Designing a minibinder against a Bacillales HAD family hydrolase

The target is a HAD family hydrolase from Bacillales: MTLKLAFEAVKKFHETFEHPVGASPQRLSPGRKAARLAWMQEELNEFEEAATLEDEVDAMIDELYFVLGTLVEMGVEPGPIFDIVQHANMSKVWPDGKVHKNEMGKTIKPPAWEDPFDKIRTEIHRQKNKES

The starting binder, which is the first reference: SGAIAWLIMRIQRLIPRAERTARVLRGELAEARAEGSEAARERAPELEERIRRQLEKIPALTRLLPAVREIRRRGGDSEEAQEEAEQAFIDYVQ

Predicted structure:
Amino acid sequence: MTLKLAFEAVKKFHETFEHPVGASPQRLSPGRKAARLAWMQEELNEFEEAATLEDEVDAMIDELYFVLGTLVEMGVEPGPIFDIVQHANMSKVWPDGKVHKNEMGKTIKPPAWEDPFDKIRTEIHRQKNKES
Amino acid sequence: SGAIAWLIMRIQRLIPRAERTARVLRGELAEARAEGSEAARERAPELEERIRRQLEKIPALTRLLPAVREIRRRGGDSEEAQEEAEQAFIDYVQ
Repeated sequence: MTLKLAFEAVKKFHETFEHPVGASPQRLSPGRKAARLAWMQEELNEFEEAATLEDEVDAMIDELYFVLGTLVEMGVEPGPIFDIVQHANMSKVWPDGKVHKNEMGKTIKPPAWEDPFDKIRTEIHRQKNKES
Repeated sequence: SGAIAWLIMRIQRLIPRAERTARVLRGELAEARAEGSEAARERAPELEERIRRQLEKIPALTRLLPAVREIRRRGGDSEEAQEEAEQAFIDYVQ
């Protein structure tokens, strides 16, 4: 299952249960954001409280389902954006193949590190124009 | 027509999860008490607190369920009923 296929499956679920599906990238209204936040927070609480591996995994899968559902409501396809973030995260690895930390244990960024923000913004705009 | 029905099913699923967690933790507490070690004595209060939280969660969810059903009964699948049902869940989480 790819991230795109998982997103499409959750989108189908929203269509079936008449949950919102965003037509193009947009912010949630305050009311929608509050509802999504409550659902996601409850699953974090469920994960924290779970006493078995099965219930921990169930909570984490439900959390993932709700995260994808939030992106479905926002009309944002996650695959390309996940790739941008993954690349940025892995750019914290130095040329020697290691992550370096200072005396306080904080990760030190190598010179080649890139902030993903501009690429995320560009991809969101690309998705908006694709919908038009 | 499905959004409040889904929320009802979600709440129904949370109840047995809380019941199962409480049951497993009670088993762990019983084992700790039977062990009787210093480590077991230190572990028991945390287990008791976790059990208490689950036992409080169960009646809260059990009360929430008919409240959401009543919202659906009065308002059907209207946008207003959906928002009211969602607010009830938001209040429960908070």

All structures and binding effects here are computed rather than measured, and may be mistaken.

Trial 1. What is the expected effect of Leu14Met with Lys57Arg on binding? Prediction: Essentially none, so the reference stays. In binder helix 1, Leu14 lies against target Glu42 and Glu46, while methionine reaches only Glu42. In helix 2, Lys57 forms salt bridges with target Glu42, Glu46 and Glu49, and arginine keeps only the first. Both mutations preserve the side chain's character, which may be why they are tolerated.

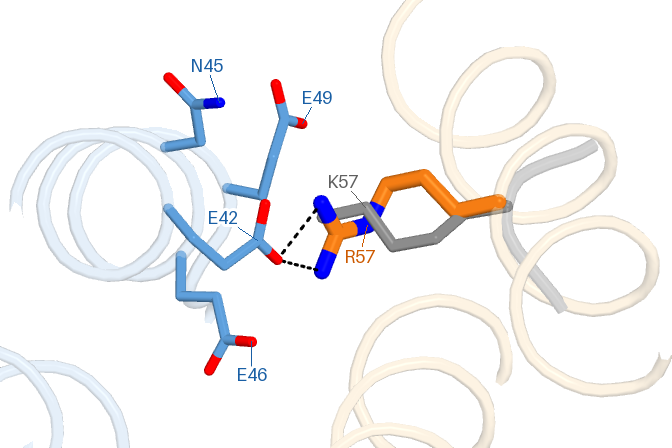
Lys57Arg is shown with target Glu42, Asn45, Glu46 and Glu49, the old side chain in gray, the new in orange and the target residues in blue. Each close-up shows one of several predicted models, with close polar atoms joined by dashes; the discussion ignores those that don't recur across predictions.

Trial 2. Does the Arg69Glu variant bind more tightly or more loosely than the reference? Prediction: Neither; it binds about as well and is not kept. This helix 2 position makes no lasting contact with the target, whichever charge it carries.

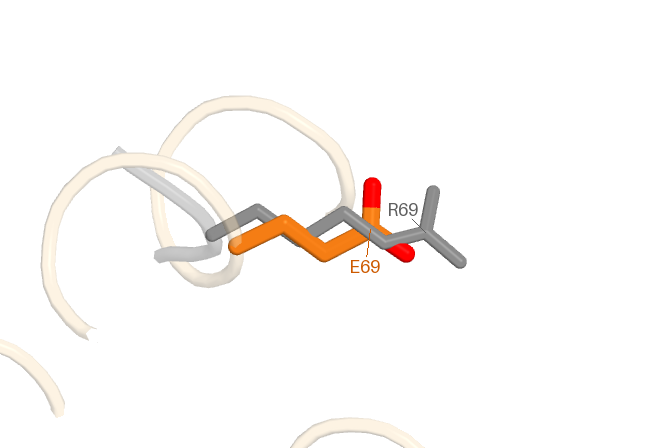
Arg69Glu is shown with no target residue near enough to draw.

Trial 3. Do Ala3Ile and Tyr92Val leave binding better or worse? Prediction: Worse, and both are dropped. In helix 1, position 3 trades a backbone hydrogen bond with target Phe17 for contact with target His19. In helix 3, Tyr92 rests against target Glu42, which the shorter valine no longer holds. Binder Lys57, Phe89 and Ile90 also lose contacts, and neither mutation can be singled out.

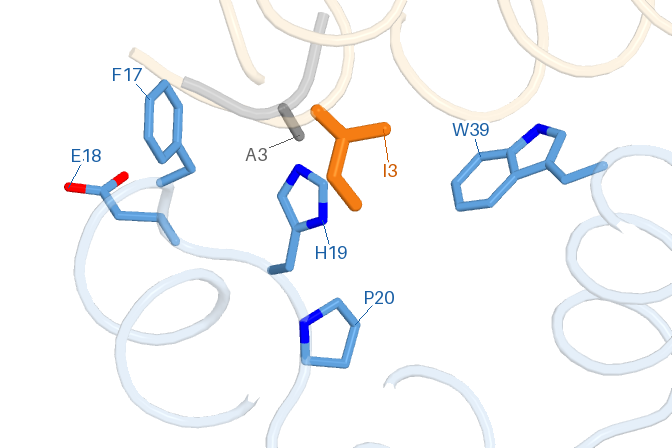
Ala3Ile is shown with target Phe17, Glu18, His19 and Trp39.

Trial 4. In which direction do Arg17Lys and Phe89Ala push binding? Prediction: Downward, so the reference stands. Arg17 in helix 1 pairs with target Glu43, Glu46, Asp58 and Asp62. Lysine keeps the charge but lacks arginine's broad guanidinium group, and bridges only Glu46 and Asp58. In helix 3, Phe89 covers target Ala38, Trp39 and Glu42, whereas alanine meets only Trp39. Either loss could explain the decline.

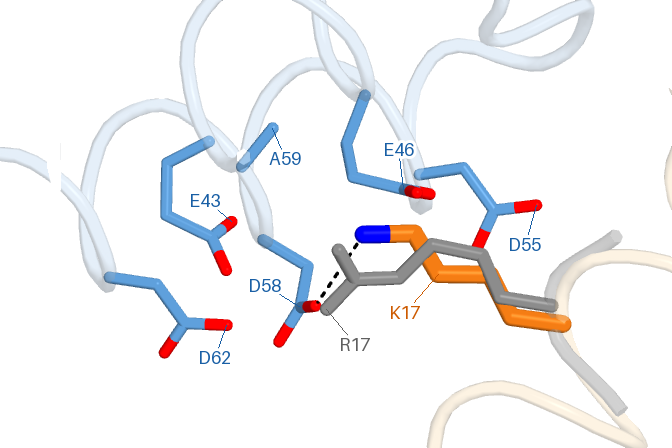
Arg17Lys is shown with target Glu43, Glu46, Asp58 and Asp62.

Trial 5. How is Ala3Val expected to affect binding? Prediction: It has no clear effect and is not carried forward. Valine gives up the backbone hydrogen bond to target Phe17 and settles against target His19 and Trp39, while binder Trp6 loses touch with Phe17. The bond may be dispensable, or the new packing may offset its loss.

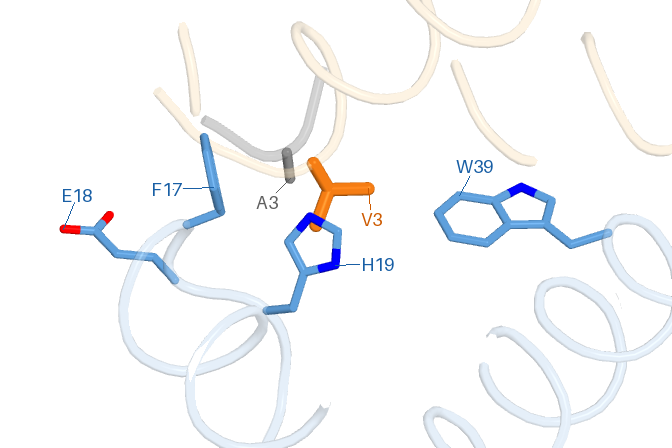
Ala3Val is shown with target Phe17, Glu18, His19 and Trp39.

Trial 6. With Gly2Tyr and Arg20Tyr, is binding tighter or looser? Prediction: Looser than the reference, which is retained. Gly2, in the binder's opening loop, only grazes target Phe17 and Glu18, while tyrosine leans on Phe17. In helix 1, Tyr20 touches target Thr52 but cannot replace arginine's salt bridge to target Asp55. That lost charge pair is a plausible cause, though binder Ala3, Glu86 and Tyr92 lose contacts too.

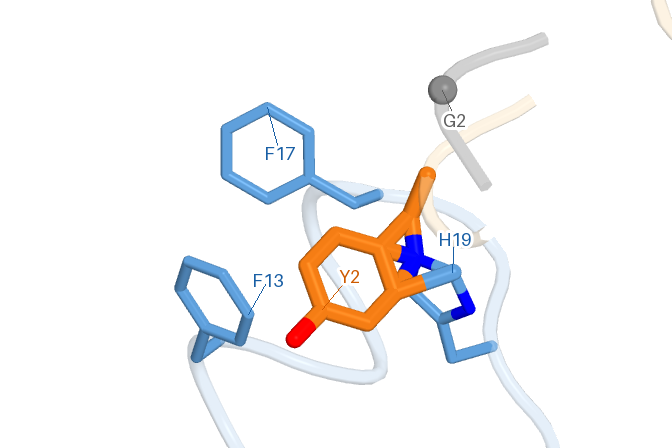
Gly2Tyr is shown with target Phe13, Phe17 and His19.

Trial 7. Is binding better or worse after Arg17Met and Glu86Gly? Prediction: Far worse, and neither is kept. Methionine removes the charge that binder Arg17 offers the target's acidic cluster. Glycine removes a helix 3 side chain that pairs with target Arg32 and touches Ala35 and Trp39, and it may also loosen the helix. The variant cannot be placed reliably on the target, so these explanations rest on the old contacts alone.

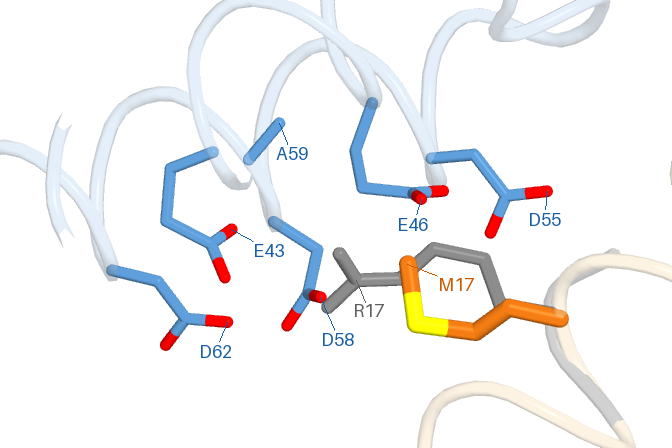
Arg17Met is shown with target Glu43, Glu46, Asp58 and Asp62.

Trial 8. Which way do Phe89Tyr and Tyr92Phe move binding? Prediction: Nowhere; it stays put, as does the reference. In helix 3, ring 89 still covers target Ala38, Trp39 and Glu42, and ring 92 still meets Glu42. The hydroxyl group seems to matter little at either position.

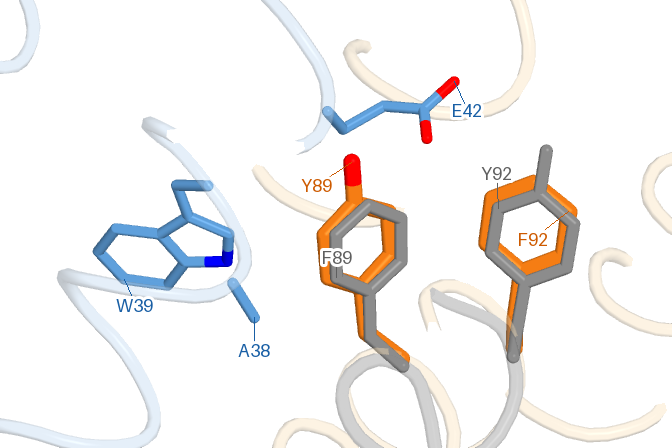
Phe89Tyr and Tyr92Phe are shown with target Ala38, Trp39 and Glu42.

Trial 9. What effect should Pro16Glu and Asp77Glu have? Prediction: They are expected to enhance binding, and this variant becomes the reference. Position 16 in helix 1 has no stable target contact before or after, and loop residue 77 goes from none to merely brushing target Glu18. Binder Gln54 and Tyr92 even lose some packing, so the contacts do not explain the gain. Removing a proline may steady the helix, but that mutation is not tested alone.

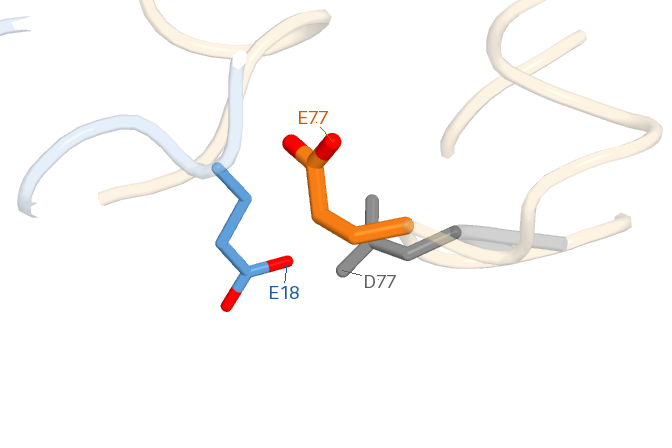
Asp77Glu is shown with target Glu18.

Trial 10. Does the variant with Trp6Leu and Leu25Tyr hold the target more tightly or more loosely? Prediction: Neither; it binds about as well, and the reference is unchanged. Early in helix 1, Trp6 nestles among target Phe13, Phe17, His19, Trp39 and Phe66, of which leucine retains Phe13 and Phe17. Farther along, Tyr25 keeps leucine's contact with target Ala51 and adds hydrogen bonds to the backbone of target Glu49 and Ala50. A loss at one end may balance a gain at the other.

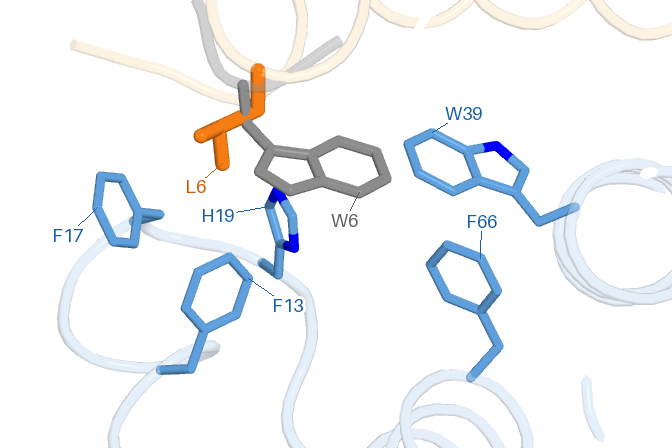
Trp6Leu is shown with target Phe13, Phe17, His19, Trp39 and Phe66.

Trial 11. With Arg17Ala and Gln54His, does the design bind the target better or worse than the reference? Prediction: Far worse, so both are discarded. Alanine loses all of binder Arg17's salt bridges and scarcely reaches target Glu46. In helix 2, His54 touches target Glu49 without glutamine's hydrogen bond. Every replacement of Arg17 so far accompanies a decline, mildest when the charge survives. This suggests that the acidic cluster favors arginine, although a second mutation is always present.

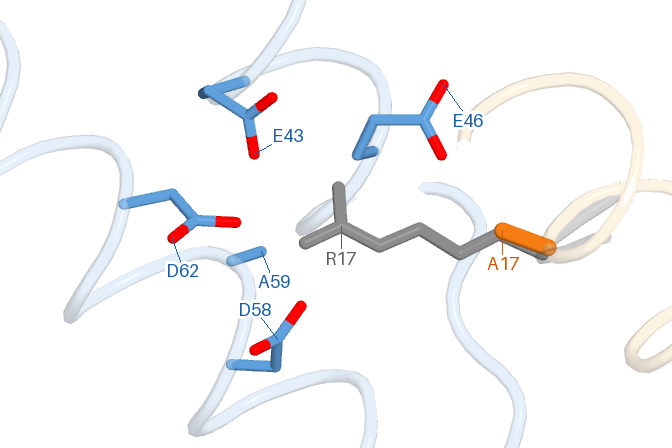
Arg17Ala is shown with target Glu43, Glu46, Asp58 and Asp62.

Trial 12. In which direction do Arg50Met and Lys57Glu shift binding? Prediction: Downward, and the reference stays. Both sit in helix 2, where residue 50 only skims the target before and after. Glu57 replaces lysine's salt bridges with a negative charge near target Glu46 and Glu49. Repulsion is the likely cause, consistent with the earlier tolerance of arginine here.

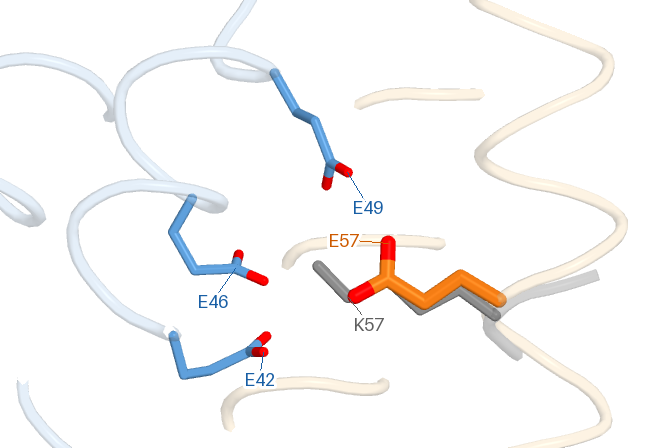
Lys57Glu is shown with target Glu42, Glu46 and Glu49.

Trial 13. What is the expected effect of Phe89Arg with Val93Asn? Prediction: Diminished binding, so neither is adopted. In helix 3, Arg89 still touches target Trp39 and hydrogen bonds to the backbone of target Ala35, but loses the ring's contacts with Ala38 and Glu42. Binder Val93 sits against target Ala38 and Gln41, while asparagine just brushes Glu42. Binder Lys57 and Glu86 also lose salt bridges. This stretch of target helix appears to prefer nonpolar partners.

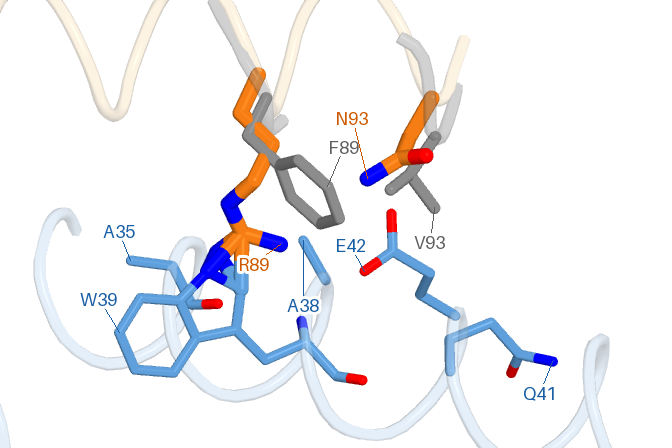
Phe89Arg and Val93Asn are shown with target Ala35, Ala38, Trp39, Gln41 and Glu42.

Trial 14. With Ala3Pro and Glu86Asp, does the design bind more tightly or more loosely? Prediction: More tightly than the reference, which it replaces. Binder Pro3 exchanges the backbone hydrogen bond to target Phe17 for packing against Glu18 and His19, and proline often suits the start of a helix. Binder Asp86 keeps the salt bridge to target Arg32 and adds contact with Ala35, while binder Tyr92 regains target Glu42. Either mutation, or both, could be responsible.

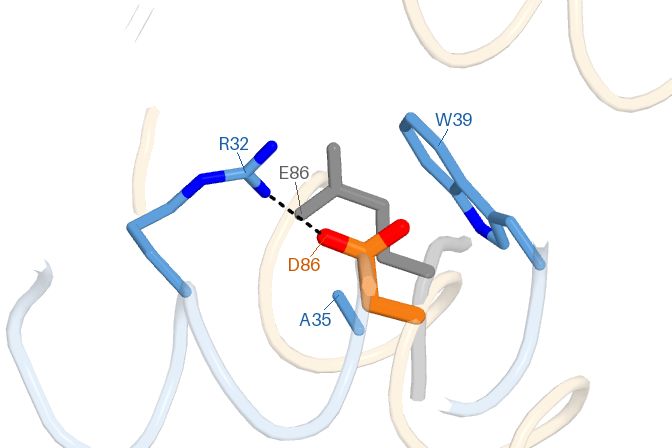
Glu86Asp is shown with target Arg32, Ala35 and Trp39.

Trial 15. Does Val93Asp leave binding better or worse? Prediction: Worse, so valine stays. Aspartate still touches target Ala38, but loses Gln41 and brings a negative charge close to target Glu42. Binder Ile90 also slips off Ala38. Repulsion and poorer nonpolar packing probably both contribute.

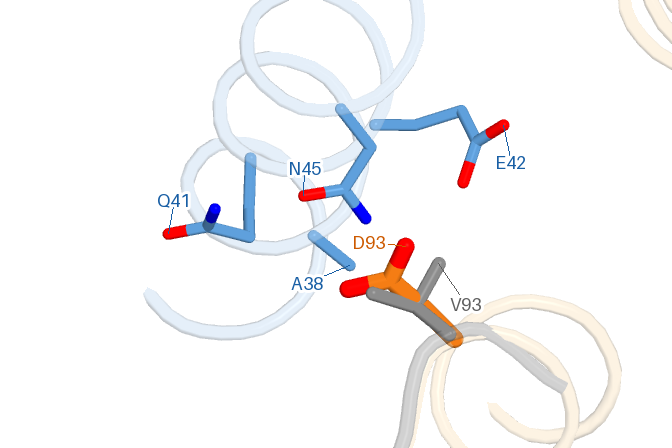
Val93Asp is shown with target Ala38, Gln41, Glu42 and Asn45.

Trial 16. Which way do Asp86Glu and Ile90Ala push binding? Prediction: Downward, and both are set aside. The restored binder Glu86 holds on to target Arg32 and Ala35 and adds Trp39. A turn along helix 3, Ile90 spans target Ala34, Ala35 and Ala38, while alanine hardly reaches Ala38. These small target residues probably need a bulky partner, though undoing part of trial 14 may also cost something.

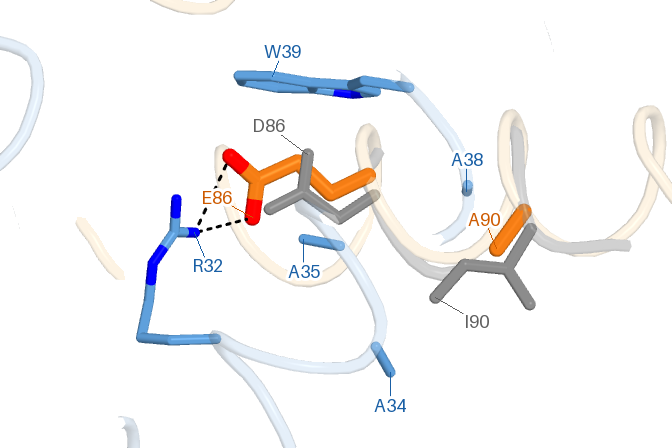
Asp86Glu and Ile90Ala are shown with target Arg32, Ala34, Ala35, Ala38 and Trp39.

Trial 17. How is Arg10Tyr expected to affect binding? Prediction: It enhances binding and is kept. In helix 1, Arg10 forms a salt bridge with target Glu43, hydrogen bonds to the backbone of Trp39, and touches Glu42 and Phe66. Tyrosine instead hydrogen bonds to Glu43 and lies against both it and Phe66. A ring tipped with a hydroxyl may better suit this border between acidic and aromatic surface.

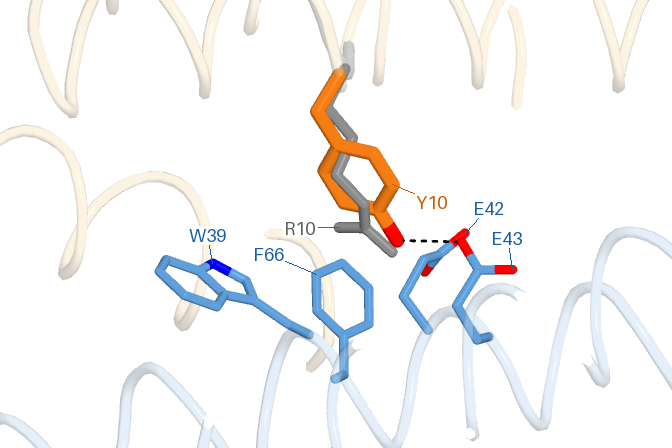
Arg10Tyr is shown with target Trp39, Glu42, Glu43 and Phe66.

The best design overall carries Ala3Pro, Arg10Tyr, Pro16Glu, Asp77Glu and Glu86Asp. It is predicted to bind far better than the start, and its interface is modelled with confidence.

Its sequence is: SGPIAWLIMYIQRLIERAERTARVLRGELAEARAEGSEAARERAPELEERIRRQLEKIPALTRLLPAVREIRRRGGESEEAQEEADQAFIDYVQ

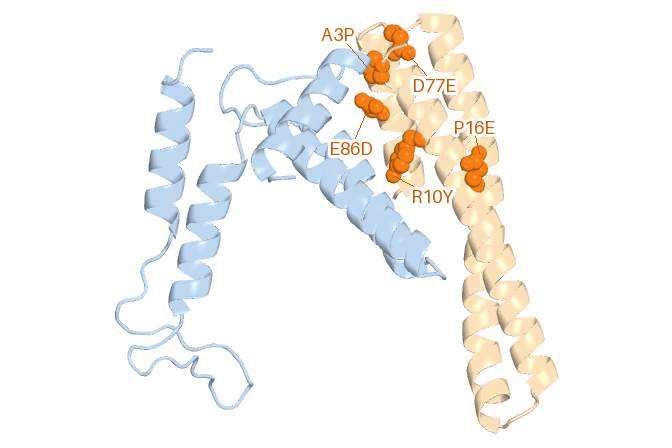
The final complex is shown with the target in pale blue, the binder in pale orange and the side chains that differ from the start as orange spheres.

The predictions favor a binder that meets this target's acidic surface with positive side chains. The strongest case is binder Arg17, facing target Glu43, Asp58 and Asp62, followed by lysine or arginine at binder position 57. Binder Arg13 and Arg20 add further salt bridges, though their contributions are not isolated. Where target Glu43 meets Phe66, tyrosine is favored over arginine at binder position 10, and binder Trp6 covers the neighboring aromatic patch without proving indispensable.

Along binder helix 3, the predictions favor an aromatic ring at 89, branched nonpolar residues at 90 and 93, and an acid at 86 opposite target Arg32. They also favor Pro3 with Asp86, and Glu16 with Glu77, each judged only as a pair of binder mutations. They argue against replacing Arg17, placing acids at binder positions 57 or 93, and making the nonpolar face of helix 3 smaller or more polar.